# Side-chain chemistry at the interface of a minibinder with GfcB

The site considered here, on the group 4 capsule polysaccharide lipoprotein GfcB (YjbF) from Asticcacaulis, posed a problem of mixed chemistry. Its strands and loops presented tryptophans and aliphatic side chains among both acids and arginines. A binder had to cover the nonpolar patches while offering partners to the nearby charges or leaving them in water.

The target sequence was: MGLKAGRLIVGVLALAACSRQPEHEELGPGAVAERAISDAAMSAGVSENNILNCTVPVSKGLSAKAITDIYRGQARINVIRGLEGEVSRTVVLYPKMPQRRGEVWFWDAAMTQVSDLSLASTATDWVGPGGVRLGATLKDVEAANGRPFVLMGFGWEAGGTVVDFRGGKLAHLDGCALKLRFGVPDKAALPEALRGDHPLRSDDKAFAGAAPVVSELRLTWPQEQ

The starting design, a helical minibinder of 63 residues, was: GKEKLVEKLAKQFRKNAPYFAEVAFYRFVRRVKKYFGGIDAEILRLMRKMLSPESRQYLRRYR

Predicted structure:
């Protein structure tokens, strides 16, 4: 009957907490999402809530130690070895859950200042700012932004990178920046007008023949001075 | 040598970075790949040497 264990997990559809300000602090265990049940509070089981923003699942100022203390077995220090033998350390969130896996990077070697959270390409459970998630269409992102945006043409190193939300809602997050890249499922069918090192409006009619989707989603925090 | 060429390419990157920092970085990468046929450990070290801490974040893909 542990909330954490059998019961809640089986009943996870039950939903919704009113700590409207998203549990501003998050916690550890879990509960129901607040929807059907109430606008009531959530337990630490809500930390498995799929909301992604500038303070959840990580926020500016968290250290790797703080993250691993909060997430315990759902956070792991990861060591990455580069081509030149350089070693980088990250925190991997949800390392055994592909649909929630993310990687936290830091500005500093001591891992005390978060620089970005990068979703694994499989992490489709996360719902980001404005409802944007991996697999979102151009129209989905336009709706979240409240206006068309600008992305780079495809088929090169920056292909599909969003470069300008044009002052829309997604340009003005509270404390971090949303970074998106679009990909196309079938690059061989991509119209020539959509290729190359040039900007495209998200509402360009050339997209009628293509279905790009968000393939990369990151949140970034500026380095403090 | 290699260092002077990488430095020249990095200077071009810095010139463009105020507008499209991420895109300017990928243009820098494209040019490095064109001149050297790829990015090996020596080239990566040179690129890192000539980038600001903020711009070094983009090199993560080349580890």
């Amino acid at each position: 009957m542990g909330l954490k264990a059998g019961r809640l997990i089986v009943g996870v559809l039950a939903l919704a907490a009113c700590s409207r300000q998203p549990e501003h602090e998050e916690l550890g265990p879990g509960a129901v999402a607040e929807r059907a049940i109430s606008d009531a509070a959530m337990s630490a089981g809500v930390s498995e809530n799929n909301i992604l923003n500038c303070t959840v699942p990580v926020s500016k100022g968290l250290s790797a130690k703080a993250i691993t203390d909060i997430y315990r077995g759902q956070a792991r220090i990861n060591v990455i070895r580069g081509l030149e033998g350089e070693v980088s350390r990250t925190v991997v969130l949800y390392p055994k859950m592909p649909q929630r896996r993310g990687e936290v990077w830091f500005w500093d070697a001591a891992m005390t200042q978060v620089s970005d959270l990068s979703l694994a390409s499989t992490a489709t459970d996360w719902v980001g700012p404005g409802g944007v998630r991996l697999g979102a269409t151009l129209k989905d992102v336009e709706a979240a932004n409240g206006r068309p945006f600008v992305l780079m043409g495809f088929g090169w190193e920056a292909g599909g990178t969003v470069v300008d939300f044009r002052g829309g809602k997604l340009a003005h997050l509270d404390g971090c920046a949303l970074k998106l890249r679009f990909g196309v499922p079938d690059k061989a069918a991509l119209p020539e007008a959509l290729r190359g090192d040039h900007p495209l409006r998200s509402d360009d009619k050339a997209f009628a023949g293509a279905a790009p989707v968000v393939s990369e989603l990151r949140l970034t925090w500026p380095q403090e001075q | 040598g290699k260092e002077k060429l990488v430095e020249k390419l990095a200077k071009q990157f810095r010139k463009n970075a105020p507008y499209f920092a991420e895109v300017a970085f990928y243009r820098f990468v494209r040019r490095v790949k064109k001149y050297f046929g790829g990015i090996d450990a020596e080239i990566l070290r040179l690129m890192r040497k000539m980038l600001s801490p903020e711009s070094r974040q983009y090199l993560r893909r080349y580890r």

All structures and effects on binding described here were computed predictions, and none was measured. Each step made one replacement in the binder and was compared with the template, meaning the best design up to that point.

## Helix 2 and the C-terminal segment

The first step was Y26F, in helix 2, and its predicted engagement of the target was comparable to the template's. The tyrosine had rested against target E157, A158 and R181 and formed a hydrogen bond with R181. Phenylalanine, lacking the hydroxyl, lost R181 but kept the other contacts, which suggested that the bond contributed little.

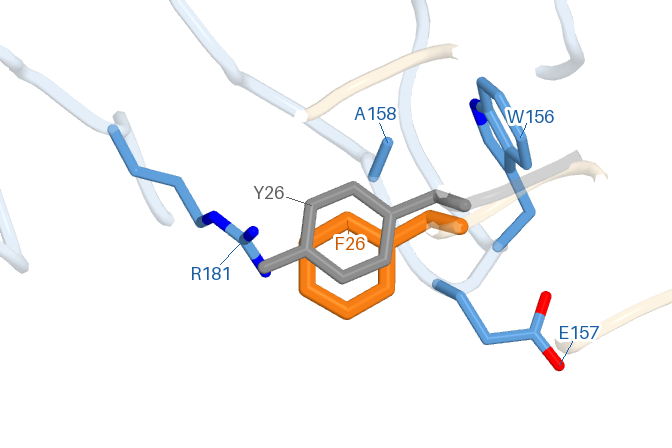
Y26F beside target W156, E157, A158 and R181, with the old side chain in gray, the new one in orange and target residues in blue. These views use one predicted model apiece and draw its polar contacts as dashes; the discussion ignores those that don't recur across predictions.

With Y26A, the modelled complex formed as readily as with the template. Alanine also gave up target R181 and still reached E157 and A158. In this pose even the ring appeared dispensable, although neither replacement earned a place in the template.

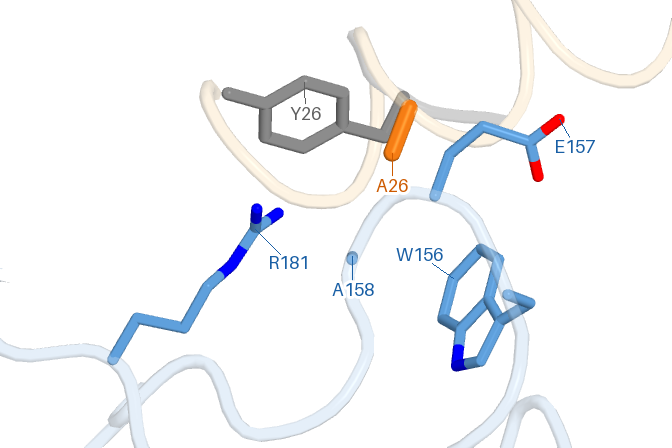
Y26A with target W156, E157, A158 and R181.

The R63N variant, altered at the C-terminus, was predicted to bind about as well as the template. Arginine had lain along target I80 and G82, whereas the shorter asparagine only grazed L83. Binder R61 also came close to the like charge of target R218, but these changes had no evident net cost.

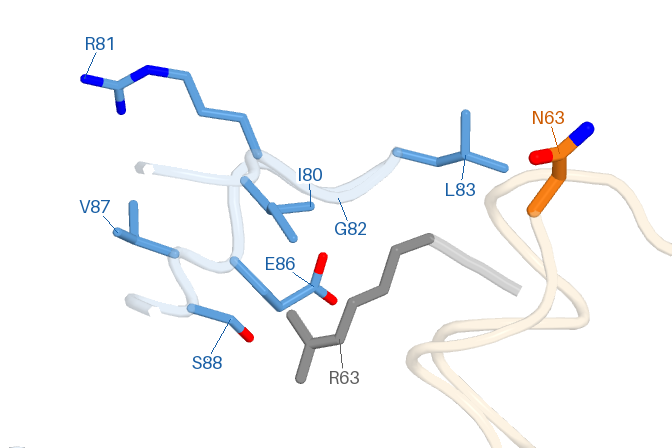
R63N beside the target segment from I80 to L83, with E86 and S88.

E54D, in helix 4, was computed to be neutral for binding. Glutamate had leaned on target W107, and aspartate, one methylene shorter, merely brushed W107 and Q223. Binder Y26 lost its hold on target R181 as well. Close contact from position 54 therefore seemed optional.

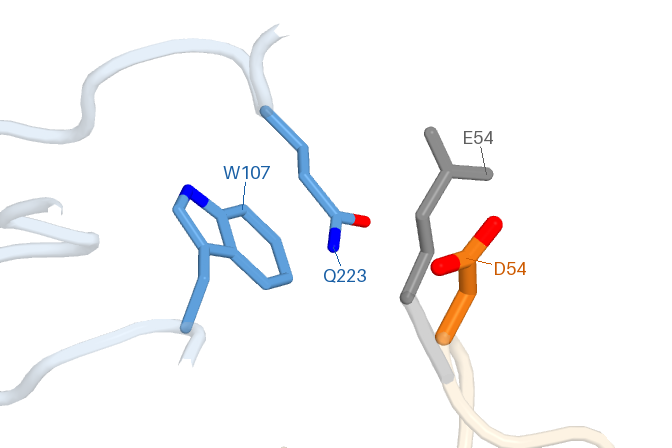
E54D with target W107 and Q223.

R63E reversed the charge of the terminal side chain and left predicted engagement about level with the template's. The contacts with target I80 and G82 disappeared and nothing lasting replaced them. Since basic, neutral and acidic residues all fared alike, the terminus probably carried little of the interface.

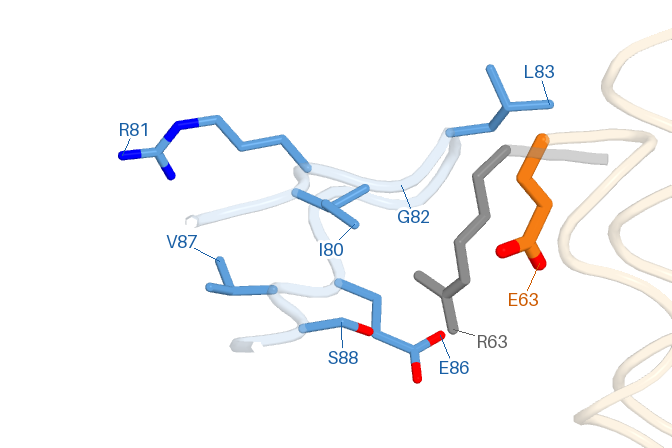
R63E near target I80, G82, L83 and E86.

Upon V29W, in helix 2, the complex was predicted to form as readily as before. Valine had only skimmed target E157, and the much larger indole did no more. Binder Q57 gained a hydrogen bond to target R218, without apparent benefit. The added bulk seemed to find no surface to cover.

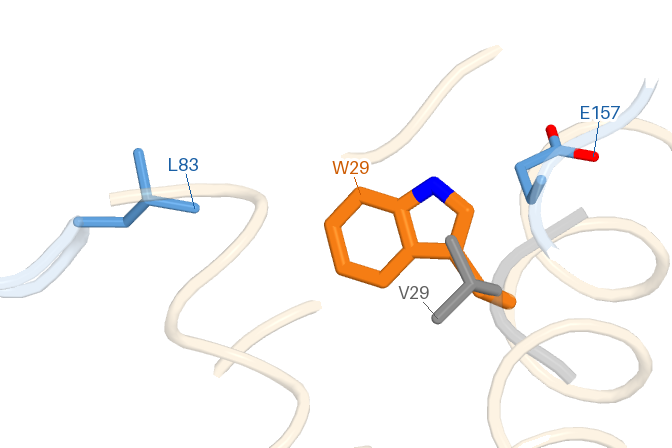
V29W with target L83 and E157.

The R61Q variant, in helix 4, was probably as good a binder as the template, by prediction. Arginine had formed a salt bridge with target E216 while sitting near the positive R181. Glutamine made no persistent contact, and binder Y26 again let go of R181. Losing an attraction and a repulsion together may have roughly cancelled out, and the starting design remained the template.

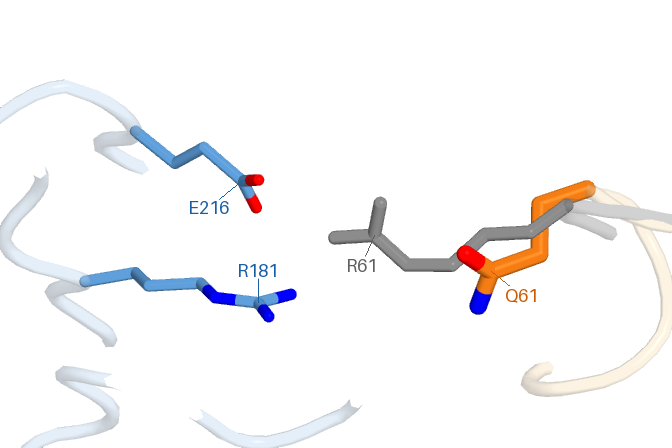
R61Q with target R181 and E216.

## Around target E86, W107 and L83

R48K, in helix 3, was predicted to favor binding. Arginine had both lain against target E86 and paired with its charge, while lysine kept only the salt bridge. The pose also shifted. Binder I39 settled onto target L83, binder L44 onto E86 and binder V23 onto T161, while binder Y26 parted from target R181 and binder R30 from E157.

The smaller charged group of lysine may have preserved the ion pair while letting nonpolar side chains seat more closely. On that reading, the gain came from the fit of the whole binder. R48K was carried into the template.

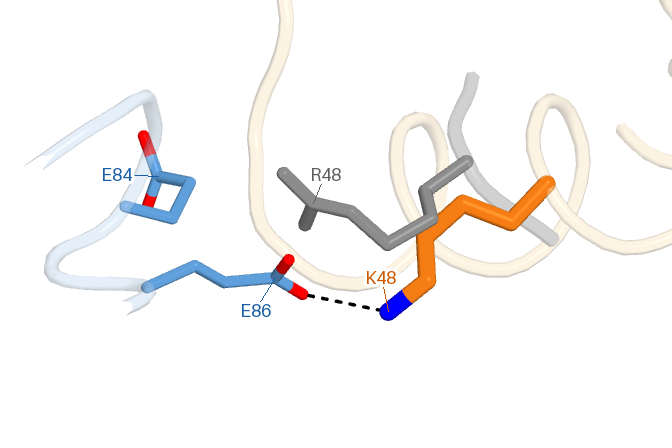
R48K with target E84 and E86.

For P53R, in helix 4, computed engagement was comparable to that of the new template. Proline had made only glancing contact with target W107 and Q223. Arginine lay against both and donated a hydrogen bond to the W107 backbone. The extra contact brought no advantage, perhaps because ordering a long, flexible side chain has a cost of its own.

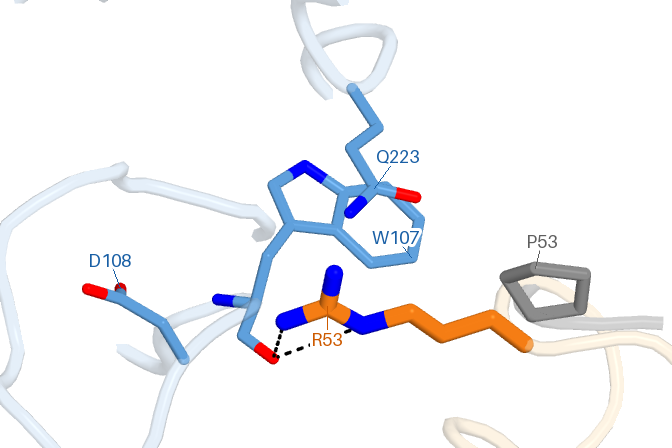
P53R with target W107, D108 and Q223.

With Y62N, in the C-terminal loop, the modelled complex formed less readily. In the template, this tyrosine covered target L83 and hydrogen-bonded to E157, linking separate stretches of the target chain. Asparagine reached neither. Binder I39 also came away from L83, and binder L44 from E84 and E86, suggesting that the ring supported a wider nonpolar cluster that a short amide could not sustain.

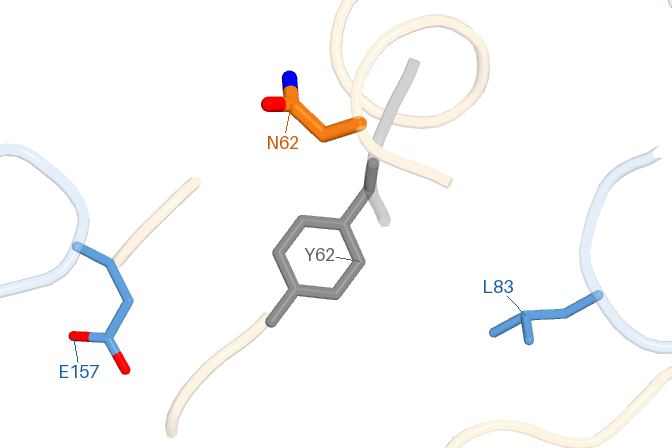
Y62N with target L83 and E157.

## The binder's loops and the V163 edge

The F20N variant, in the loop before helix 2, was predicted to be a stronger binder than the template. Phenylalanine had touched target V163 in the starting design but no longer did so consistently, and asparagine restored the contact. A small polar residue may have suited this edge better than an idle ring, and asparagine is often comfortable in turns. F20N joined R48K in the template.

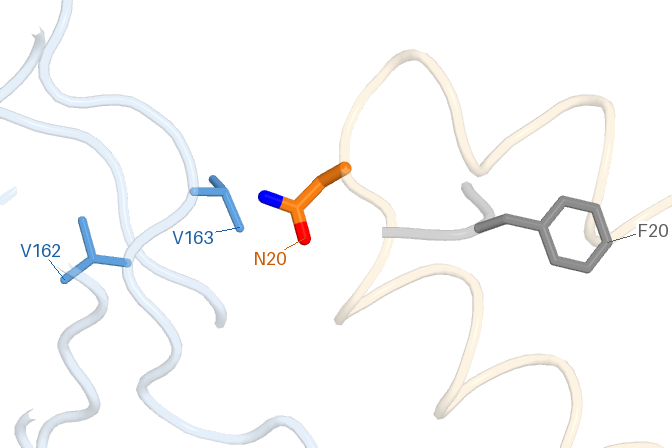
F20N with target V162 and V163, the old binder laid onto the new pose.

G38K, in the loop before helix 3, made no appreciable difference to predicted binding. Neither glycine nor lysine held on to the target, so the added charge had no partner there. Binder Y58 gained a hydrogen bond to target R218, but the design as a whole did not advance, and glycine was kept.

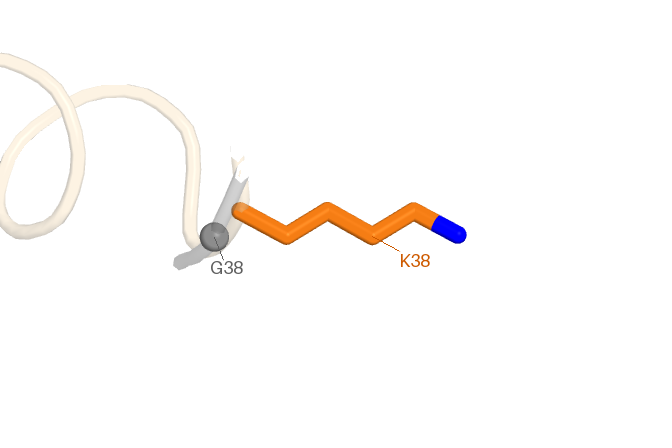
G38K, with no target residue close enough to be drawn.

## Helices 4 and 2

Q57R, in helix 4, reduced predicted engagement relative to the template. Glutamine had rested on target W107 and formed hydrogen bonds with S115 and the backbone of F106. Arginine kept W107, reached T220 and made a salt bridge with D116, but gave up that hydrogen bonding. Binder R60 also switched from target S88 to S115. The amide, able both to donate and to accept, apparently fitted this strand region better than a longer, charged donor.

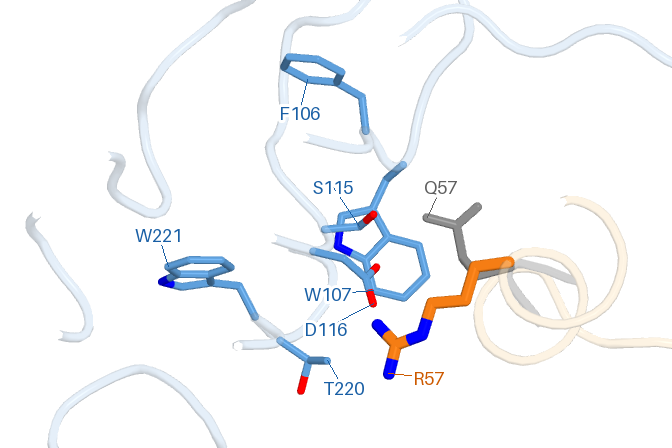
Q57R with target F106, W107, S115, D116 and T220.

Upon F25M, in helix 2, the complex was predicted to form far less readily. Neither residue had a lasting contact with the target, so direct contacts did not explain the result. Elsewhere, hydrogen bonds were lost from binder Q57 to the target F106 backbone, from binder R60 to S88 and from binder Y62 to E157.

New ones did not compensate: they joined binder Y26 to target R181, binder R60 to S115 and the backbone of binder Y62 to that of L83. The rigid phenyl ring may have braced the binder's own helices in a way that flexible methionine could not.

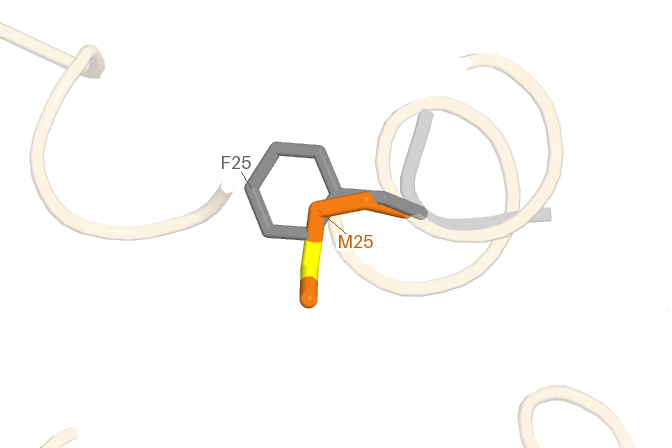
F25M, with no target residue near enough to be shown.

The S55G variant, in helix 4, was expected to bind more strongly than the template. Position 55 stayed clear of the target before and after, but binder Y19 gained contact with target V163 and binder Y58 formed a hydrogen bond with R218. That bond had also appeared with G38K to no advantage, so it was unlikely to be the whole explanation. Glycine usually destabilizes a helix, yet here it may have allowed a useful local adjustment. S55G was added to the template.

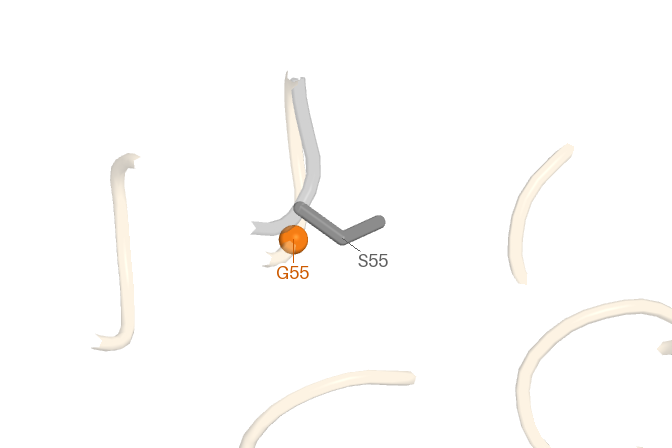
S55G, with no target residue within drawing range.

Applied to this template, Y26L in helix 2 was computed to disfavor binding. Leucine met target E157 and A158 just as tyrosine had, but binder E22 lost contact with target T161 and binder Y58 lost its bond to R218. Missing aromaticity alone was a poor explanation, since alanine had been tolerated. The branched shape of leucine may have disturbed the fit, or the position may have become more demanding since phenylalanine and alanine were tried in the earlier pose.

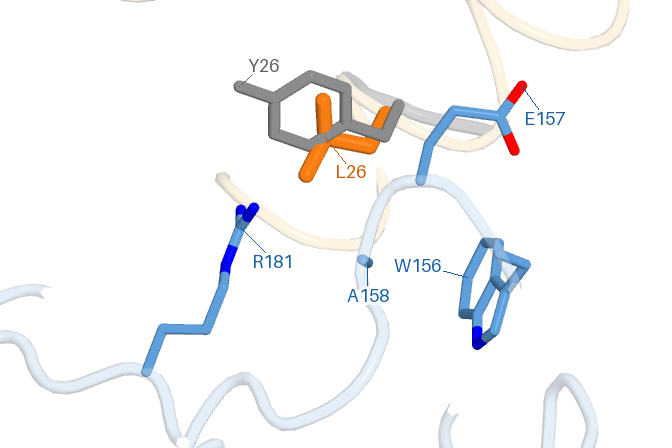
Y26L with target W156, E157, A158 and R181.

## Contacts with target R218 and L83

With Y58S, in helix 4, predicted engagement fell below the template's. Tyrosine had lain against target R218 and hydrogen-bonded to it, a natural arrangement for an aromatic ring beside a guanidinium group. Serine retained a hydroxyl but made no sustained contact, and binder R30 fitted less closely against target D197. The position seemed to need the reach and surface of the ring.

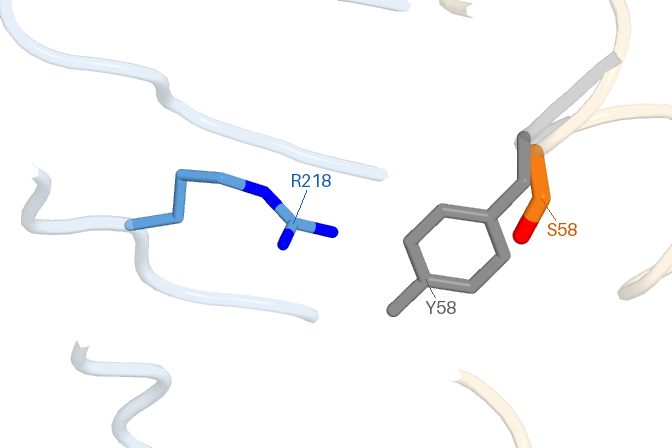
Y58S with target R218.

With I39Q, in the loop before helix 3, the modelled complex formed far less readily. Isoleucine had made a hydrophobic contact with target L83, whereas glutamine only brushed L83 and E84. The disturbance spread: binder Y19 left target V163, binder R30 loosened against D197 and binder Y62 lost its hydrogen bond to E157. A polar amide was probably a poor partner for leucine, and this patch appeared to help position the whole binder.

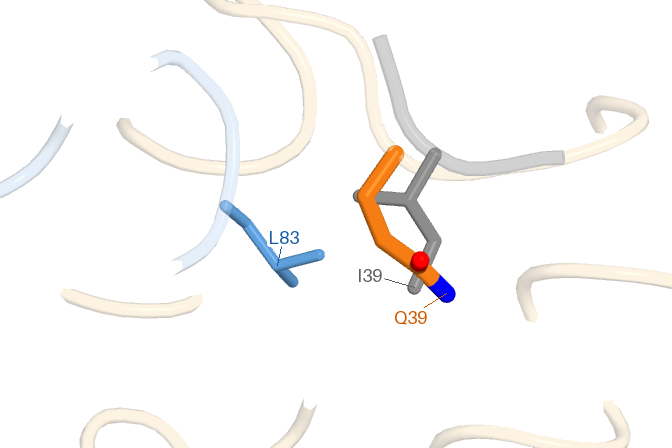
I39Q with target L83.

## What the site asks of a binder

The best design overall was F20N+R48K+S55G. It was predicted to bind far better than the starting design, and its interface was modelled with confidence.

Its sequence was: GKEKLVEKLAKQFRKNAPYNAEVAFYRFVRRVKKYFGGIDAEILRLMKKMLSPEGRQYLRRYR

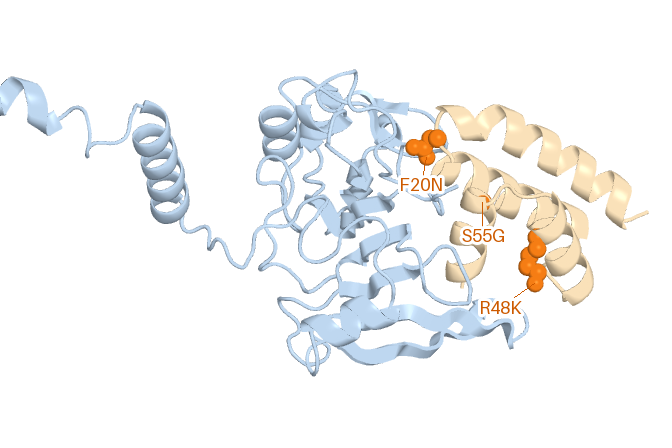
The whole final complex, with the target in pale blue, the binder in pale orange and the side chains that differ from the start as orange spheres.

The predictions favored a nonpolar cluster around target L83, built from an aliphatic residue at binder position 39 and tyrosine at 62, with binder L44 alongside. They preferred lysine to arginine at 48, opposite target E86. On helix 4 they favored glutamine at 57 for target S115 and the F106 backbone, and tyrosine at 58 against target R218. Asparagine was preferred to phenylalanine at 20, beside target V163, and tyrosine to leucine at 26. Away from the target, phenylalanine at 25 and glycine at 55 were favored, probably for their effects on the binder's shape.

Helix 2 supplied further contacts that no replacement tested. Binder V23 covered target M152, W156 and T161, binder R27 and R30 paired with target D197, binder K33 with target E157, and binder E22 with target R181 and R218. Binder positions 29, 38, 53, 54, 61 and 63 tolerated the replacements tried, although 29, 54, 61 and 63 were examined only before the pose shifted.

The predictions argued against polar replacements facing target L83, against shortening the binder's tyrosines at 58 and 62, and against trading the hydrogen bonds of binder Q57 for a salt bridge. They also cautioned against assuming that a residue with no target contact could be changed freely.